The target is a Knr4/Smi1-like domain-containing protein.

Target sequence: MDAALKDMLDKPDEMGRAEKPVANTEIDEFERSEGVTLPDSLKSFWLSYGSRDLNSKKIFAFKTKVVFPDGKKKKADVNAIAGPGKMIEARQRYIDPLYGNSGERLPAGLYPLTFDSGYGHCLLDLNADTHGRILYIVIKAKTFGDAGYGWDQVGTVAKDFDEFLAGLTPDYL

Starting minibinder: GPIPFTPDQQIVLDDPILLKNHLRRYDLLQRRKNGQLTPEEQAARERSLAEDGDETNLGEENFDEPAMDAYLRQ

Structure prediction before any mutation:
Amino acid sequence: MDAALKDMLDKPDEMGRAEKPVANTEIDEFERSEGVTLPDSLKSFWLSYGSRDLNSKKIFAFKTKVVFPDGKKKKADVNAIAGPGKMIEARQRYIDPLYGNSGERLPAGLYPLTFDSGYGHCLLDLNADTHGRILYIVIKAKTFGDAGYGWDQVGTVAKDFDEFLAGLTPDYL
Amino acid sequence: GPIPFTPDQQIVLDDPILLKNHLRRYDLLQRRKNGQLTPEEQAARERSLAEDGDETNLGEENFDEPAMDAYLRQ
């Protein structure tokens, strides 16, 4: 873990936004209601730090590297790590076919883990065969799988949450 | 009044976290344009840019400043 990230997580939110604590009951409720298992490393993060904004007066956000299927490498901001309730809420909005009349904007088993300053999310993959990988998408008002909005537009960030955290570096003002 | 964002961009208005993050980037862009970063902040930014090289940032690439500007004016 980057030293600036560790220092930020060990302190109260400088921006005056309290971290939102996460209880074991909320984690258990996610697993029961969604019918999935969550990675132990993410559970440990939530229990230690809660859901977190990843910014301060000096740091705009953290950033991660994203590798797309065509081999292009990009950076993406990580302005916040969601709690379990927010992950469900955001996924439910994006798969609701009535939301913007666009159909389901995400494939099965992918949950918005992070929020950026554009339209992008790191996604936690909870499908059994690919469990725990961290992906990236820029959300669009279209059905996932439509032309220009399918798997060729999904980047890879990390094999698991521990690697995701290890790869975060500060994006200064 | 009219919504300044395209349908693809409407998610900003529907998610308080995304809206907050967009407002923060808009403010940062204004501070940069107006010379309002301290020397320490400017030095830290220059070091960060040098470390990143030419890799583009998807948040910056997809940020619609004119839409944010119009939203703030309505």

Every structure and effect described here comes from computational prediction, and none has been confirmed by experiment.

The first variant makes three mutations in the binder: F5S, R32M and L37W. F5 has no steady contact with the target, R32 grazes the target's Y172 and L173, and L37 rests against L173. Following these changes, the binder is predicted to bind far less tightly. None of the new residues holds a contact, and the binder's L28 and A44 also let go of L173 and Y172. Loosening this patch may be the cost. The starting design remains the parent, the best design so far and the base for the next variant.

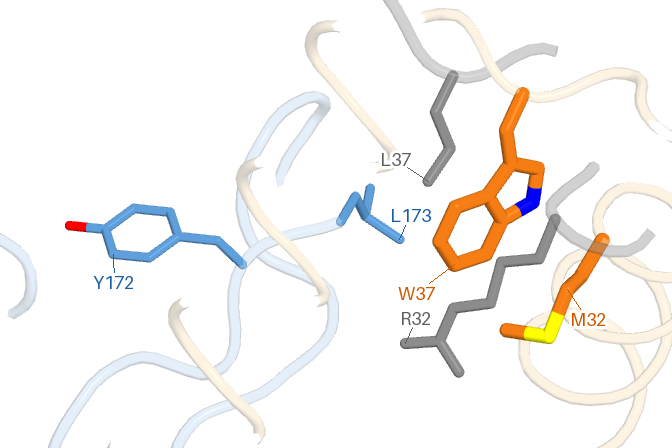
R32M and L37W near the target's Y172 and L173, with old side chains in gray, new ones in orange and target residues in blue. Each close-up shows one of several predicted models, with close polar atoms joined by dashes; the text follows the consensus of the predictions, so the two can differ.

N62S shortens a residue in the binder's fourth helix that only brushes the target's Y119 and V138. Predicted binding deteriorates sharply versus the parent. The serine meets Y119 and hydrogen bonds to its backbone, while the binder's T56 loses its bond to the target's K74. These contacts don't readily explain so large a drop.

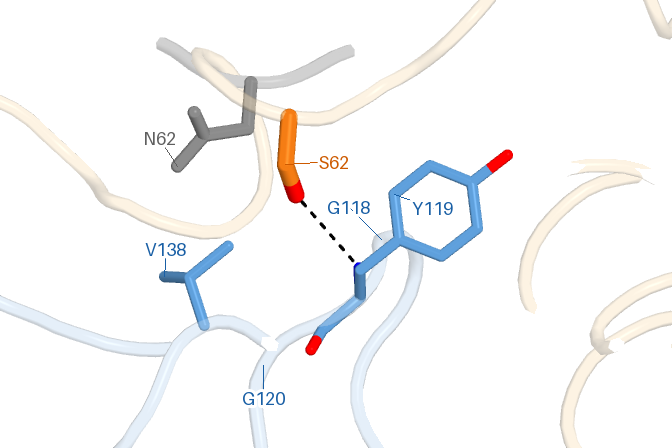
N62S beside the target's G118, Y119, G120 and V138.

Next come D14Y, H22K and L37F. D14 hydrogen bonds to the target's Y99, H22 lies along its S117–Y119 loop and bonds to the backbone there, and L37 touches its L173. Predicted affinity after these mutations is much reduced. All three replacements make only glancing contact and the hydrogen bonds are gone, so the damage could come from any of the sites.

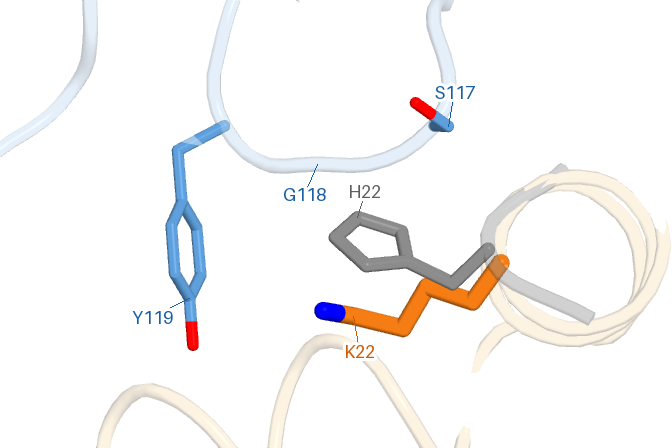
H22K with the target's S117, G118 and Y119.

Another variant combines V12S, D15I and R24K. V12 sits against the target's Y119, D15 forms salt bridges with its K86 and R93, and R24 lies against its N55 and F60, bonding to the F60 backbone. This binder is expected to bind far less tightly, and it cannot be placed reliably on the target. Isoleucine cannot form salt bridges, a plausible cause, though D15I is not tested alone.

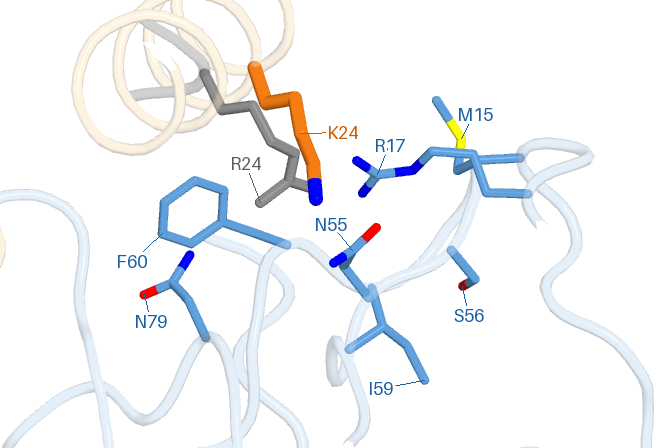
R24K among target residues including N55, I59 and F60.

G59S adds a small side chain in the fourth helix, where glycine skims the target's D77, S117 and G118. Modelled binding improves over the parent. The serine nestles against the target's D77 and D116, hydrogen bonding to the D77 backbone and to D116. A short hydroxyl group seems well suited to this polar gap, which glycine leaves unfilled. This variant becomes the parent.

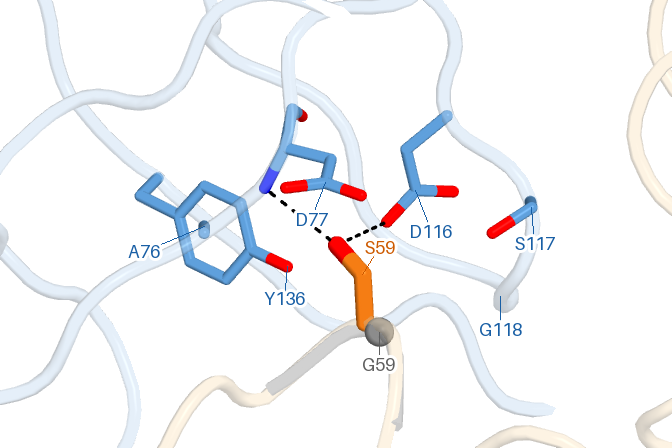
G59S with target residues including D77, D116 and S117.

D54E lengthens an acidic loop residue that has no steady contact with the target. Predicted affinity is essentially unchanged. The glutamate finds no partner either and keeps the same charge, which probably explains the indifference. The parent stays.

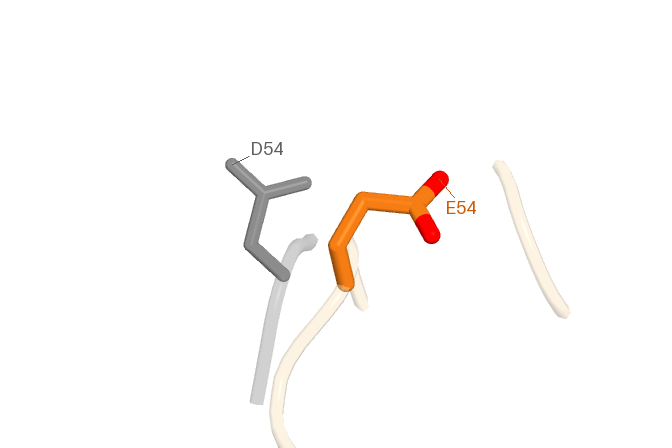
D54E, with no target residue close enough to be drawn.

R45L, in the third helix, replaces an arginine that leans on the target's L173 in the starting complex. With leucine here, the binder is predicted to hold the target far less tightly. The leucine only grazes the target's F60, and the whole binder shifts, giving up contacts such as the one from its R25 to F60. Arginine's reach or charge may help seat the binder.

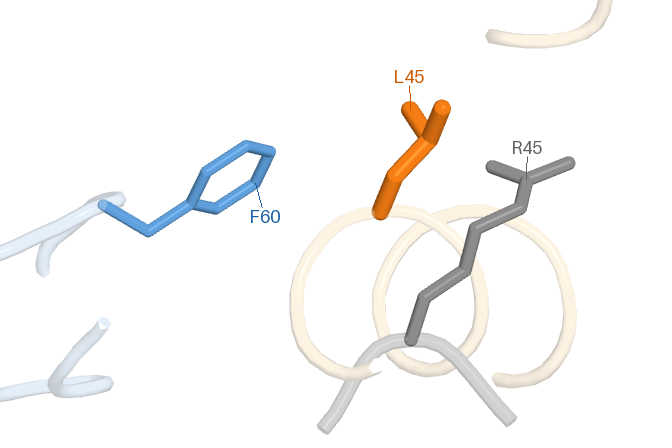
R45L near the target's F60, with the old binder laid onto the new pose.

D52S, S59V and F63W arrive together. D52 makes salt bridges with the target's K63 and K75, S59 bonds to its D77 and D116, and F63 lightly touches its S117. Computed binding falls far below the parent's. The salt bridges disappear, valine touches D77 without hydrogen bonding, and tryptophan adds no new contact. Either polar loss could be responsible.

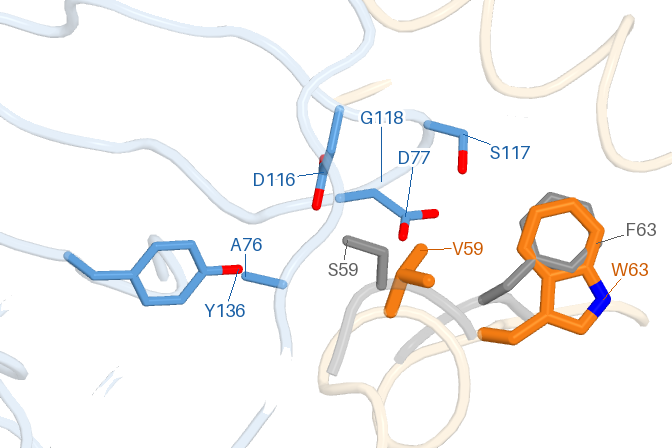
S59V and F63W with target residues including D77, D116 and S117.

The next set is H22F, L58D and N62E. H22 bonds to the backbone of the target's S117 and G118, and N62 brushes its Y119 and V138. L58 tucks against the target's F68, K74 and Y136 and pairs with K75 backbone to backbone. Expected affinity is greatly reduced, and no trustworthy binding pose emerges. Putting a charge against aromatic rings at position 58 is one suspect, and losing histidine's hydrogen bonding is another.

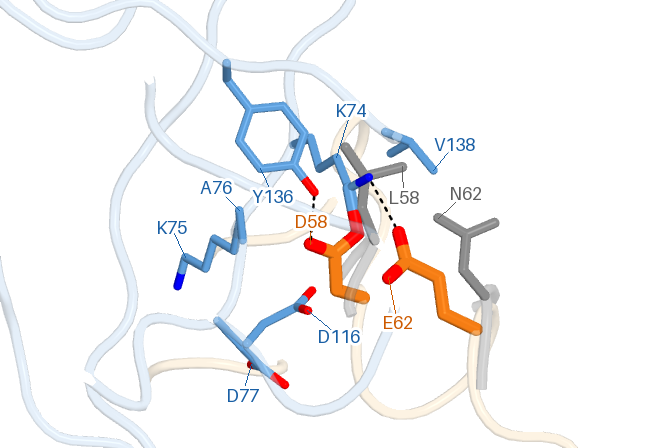
L58D and N62E with target residues including K74, K75, Y136 and V138.

H22D, R32L and L58Y revisit the histidine on the target's S117–G118 backbone, the arginine grazing its Y172 and L173, and the leucine against its F68, K74 and Y136. This binder is predicted to bind about as tightly as the parent. Aspartate keeps a bond to the G118 backbone, and L32 has no steady contact. Tyrosine preserves the F68 and K74 contacts and the K75 pairing, trading Y136 for the target's V138. The main interactions seem to survive, though opposing effects could be cancelling. The parent is kept.

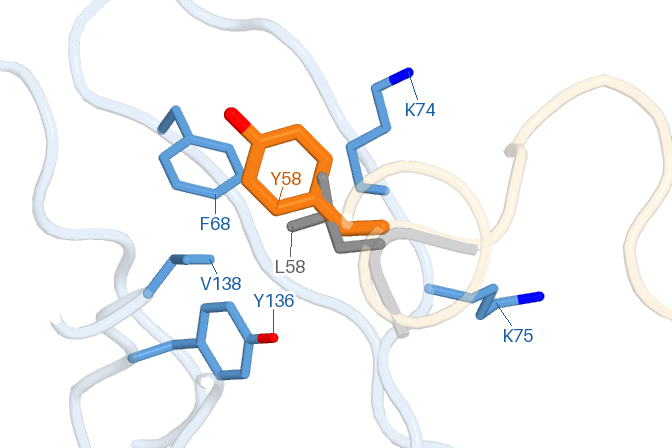
L58Y with the target's F68, K74, K75, Y136 and V138.

I17D puts an acid in the second helix, where isoleucine lies against the target's K86 and F115. Predicted binding improves on the parent. The aspartate gives up F115 but stays against K86 and forms a salt bridge with it. Complementing that lysine's charge is apparently worth more than the hydrophobic contact. I17D joins G59S in the new parent.

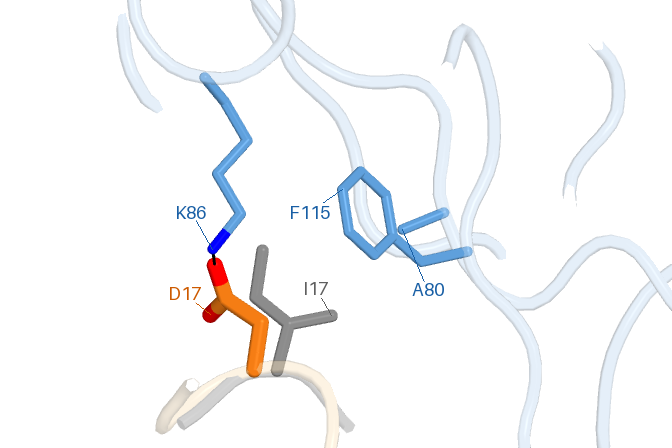
I17D beside the target's A80, K86 and F115.

H22R, D54E and E55Y follow. H22 bonds to the target's S117 backbone and touches its Y119, D54 has no partner, and E55 lies along its K73, K74 and K75. Modelled affinity after these mutations is reduced. Tyrosine adds contact with the target's K65, while arginine keeps only a touch on S117. Since D54E was neutral alone, the lost bond at position 22 is a reasonable suspect, though an unproven one.

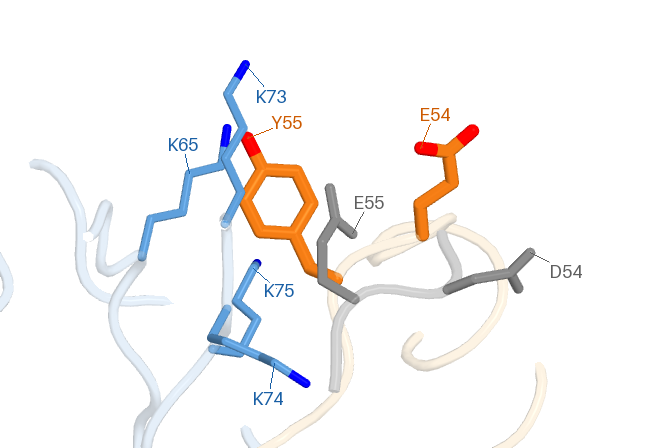
E55Y and D54E with the target's K65, K73, K74 and K75.

R25N changes a second-helix arginine that rests on the target's F60, hydrogen bonds to its S117 and forms a salt bridge with its D77. Following R25N, the binder is expected to bind less tightly. Asparagine still touches F60 and S117 but makes neither polar interaction, suggesting that the site needs a long, positive side chain.

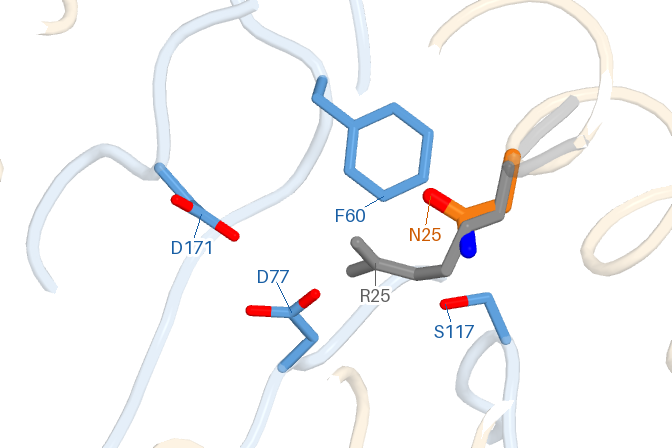
R25N with the target's F60, D77, S117 and D171.

E41F swaps a third-helix glutamate that touches the target's L173 for an aromatic residue. Predicted binding deteriorates markedly. The ring settles against the target's K58 and Y172 instead, while the binder's distant I11 and D14 lose their hold on the target's Y99. Accommodating the bulk here may disturb the fit elsewhere.

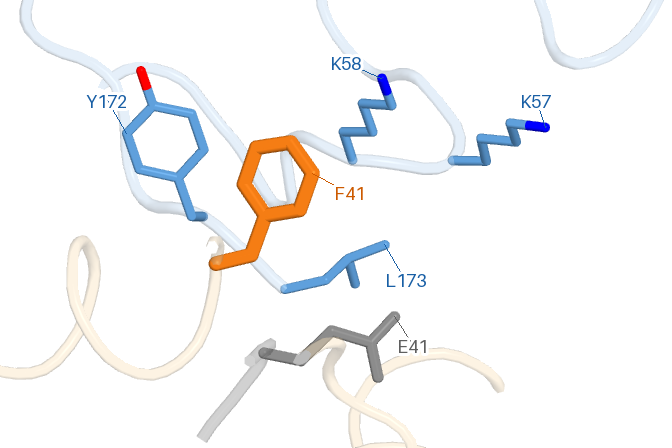
E41F near the target's K57, K58, Y172 and L173.

L58K alters only the leucine that lies against the target's F68, K74 and Y136. Computed affinity is much reduced, and the binder has no dependable pose. A positive charge is probably unwelcome on this partly aromatic surface flanked by lysines. That fits the earlier variants at position 58, where the one with tyrosine held up and the one with aspartate did not.

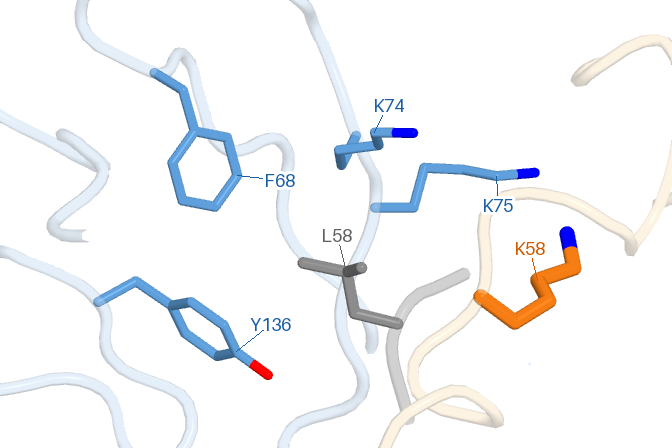
L58K laid onto the parent's pose, with the target's F68, K74, K75 and Y136.

K20R, E41Q and E55Y are tried as a group. K20 forms a salt bridge with the target's D53, E41 touches its L173, and E55 runs along its K73–K75 stretch. This binder is predicted to bind more tightly than the parent. Arginine keeps the D53 bridge despite nearing the target's positive R17, and glutamine only skims its K57 and L173. Tyrosine extends to the target's K65, plausibly because a flat ring sits well on lysines' hydrocarbon stems. But E55Y also appeared in a variant that fared worse, and no single mutation can take the credit. All three pass into the parent.

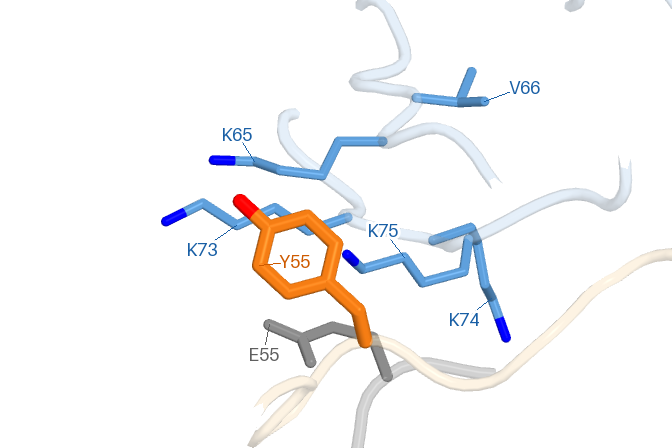
E55Y with the target's K65, V66, K73, K74 and K75.

Then come L28K, R32M and Q41L. L28 rests against the target's F60 and L173, R32 brushes its Y172 and L173, and Q41 skims its K57 and L173. Modelled binding drops steeply versus the parent. Lysine keeps the leucine's contacts, bonds to the Y172 backbone and forms a salt bridge with the target's D171, which the binder's R25 loses. M32 has no steady contact, and L41 meets the target's K58. Competition for D171 may contribute, but the contacts don't account for the size of the loss.

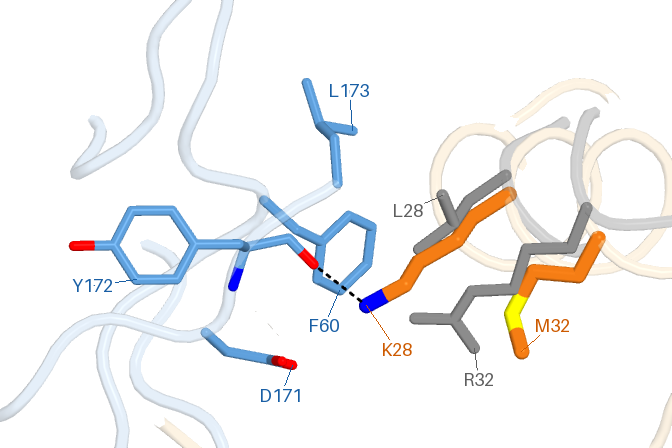
L28K and R32M with the target's F60, D171, Y172 and L173.

L58P replaces the leucine that touches the target's F68, K74 and Y136 and pairs with its K75 backbone. Predicted affinity after L58P is far lower. Proline retains those side-chain contacts and adds the target's A76, but the pairing vanishes. Proline has no backbone NH to donate, so hydrophobic contact alone appears insufficient here.

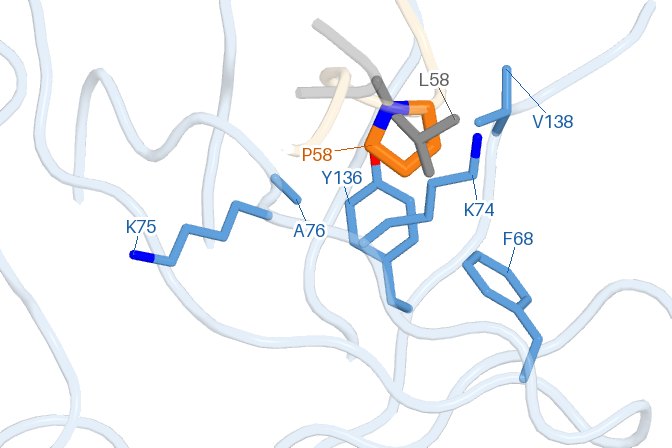
L58P with the target's F68, K74, K75, A76, Y136 and V138.

The best design overall carries I17D, K20R, E41Q, E55Y and G59S. It has a confidently modelled interface and is predicted to bind far better than the starting design.

Final sequence: GPIPFTPDQQIVLDDPDLLRNHLRRYDLLQRRKNGQLTPEQQAARERSLAEDGDYTNLSEENFDEPAMDAYLRQ

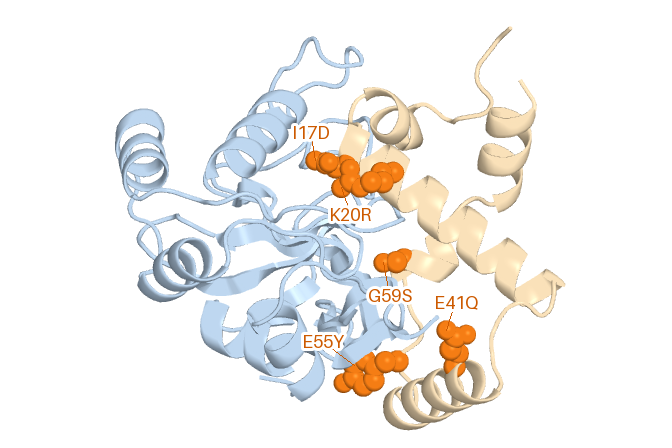
The final complex, with the target in pale blue, the binder in pale orange and side chains that differ from the start as orange spheres.

For this target, the predictions favor a binder that answers its charges: an acid at binder position 17 for the target's K86, and arginine at 25 for its D77 and S117. They also favor serine at 59, hydrogen bonding to the target's D77 and D116. Position 58 does best with leucine, or possibly tyrosine, against the target's F68 and K74, with a backbone free to pair with K75. Arginine at 45 and asparagine at 62 are worth keeping, although the reasons are less clear.

Evidence from combined mutations is weaker, but it supports acids at binder positions 15 and 52 facing the target's basic residues, histidine or aspartate at 22 bonding to its S117–G118 backbone, and R20, Q41 and Y55 as a set. The predictions argue against a charge or proline at 58, phenylalanine at 41 and, more tentatively, large aromatics at 37 beside the target's L173.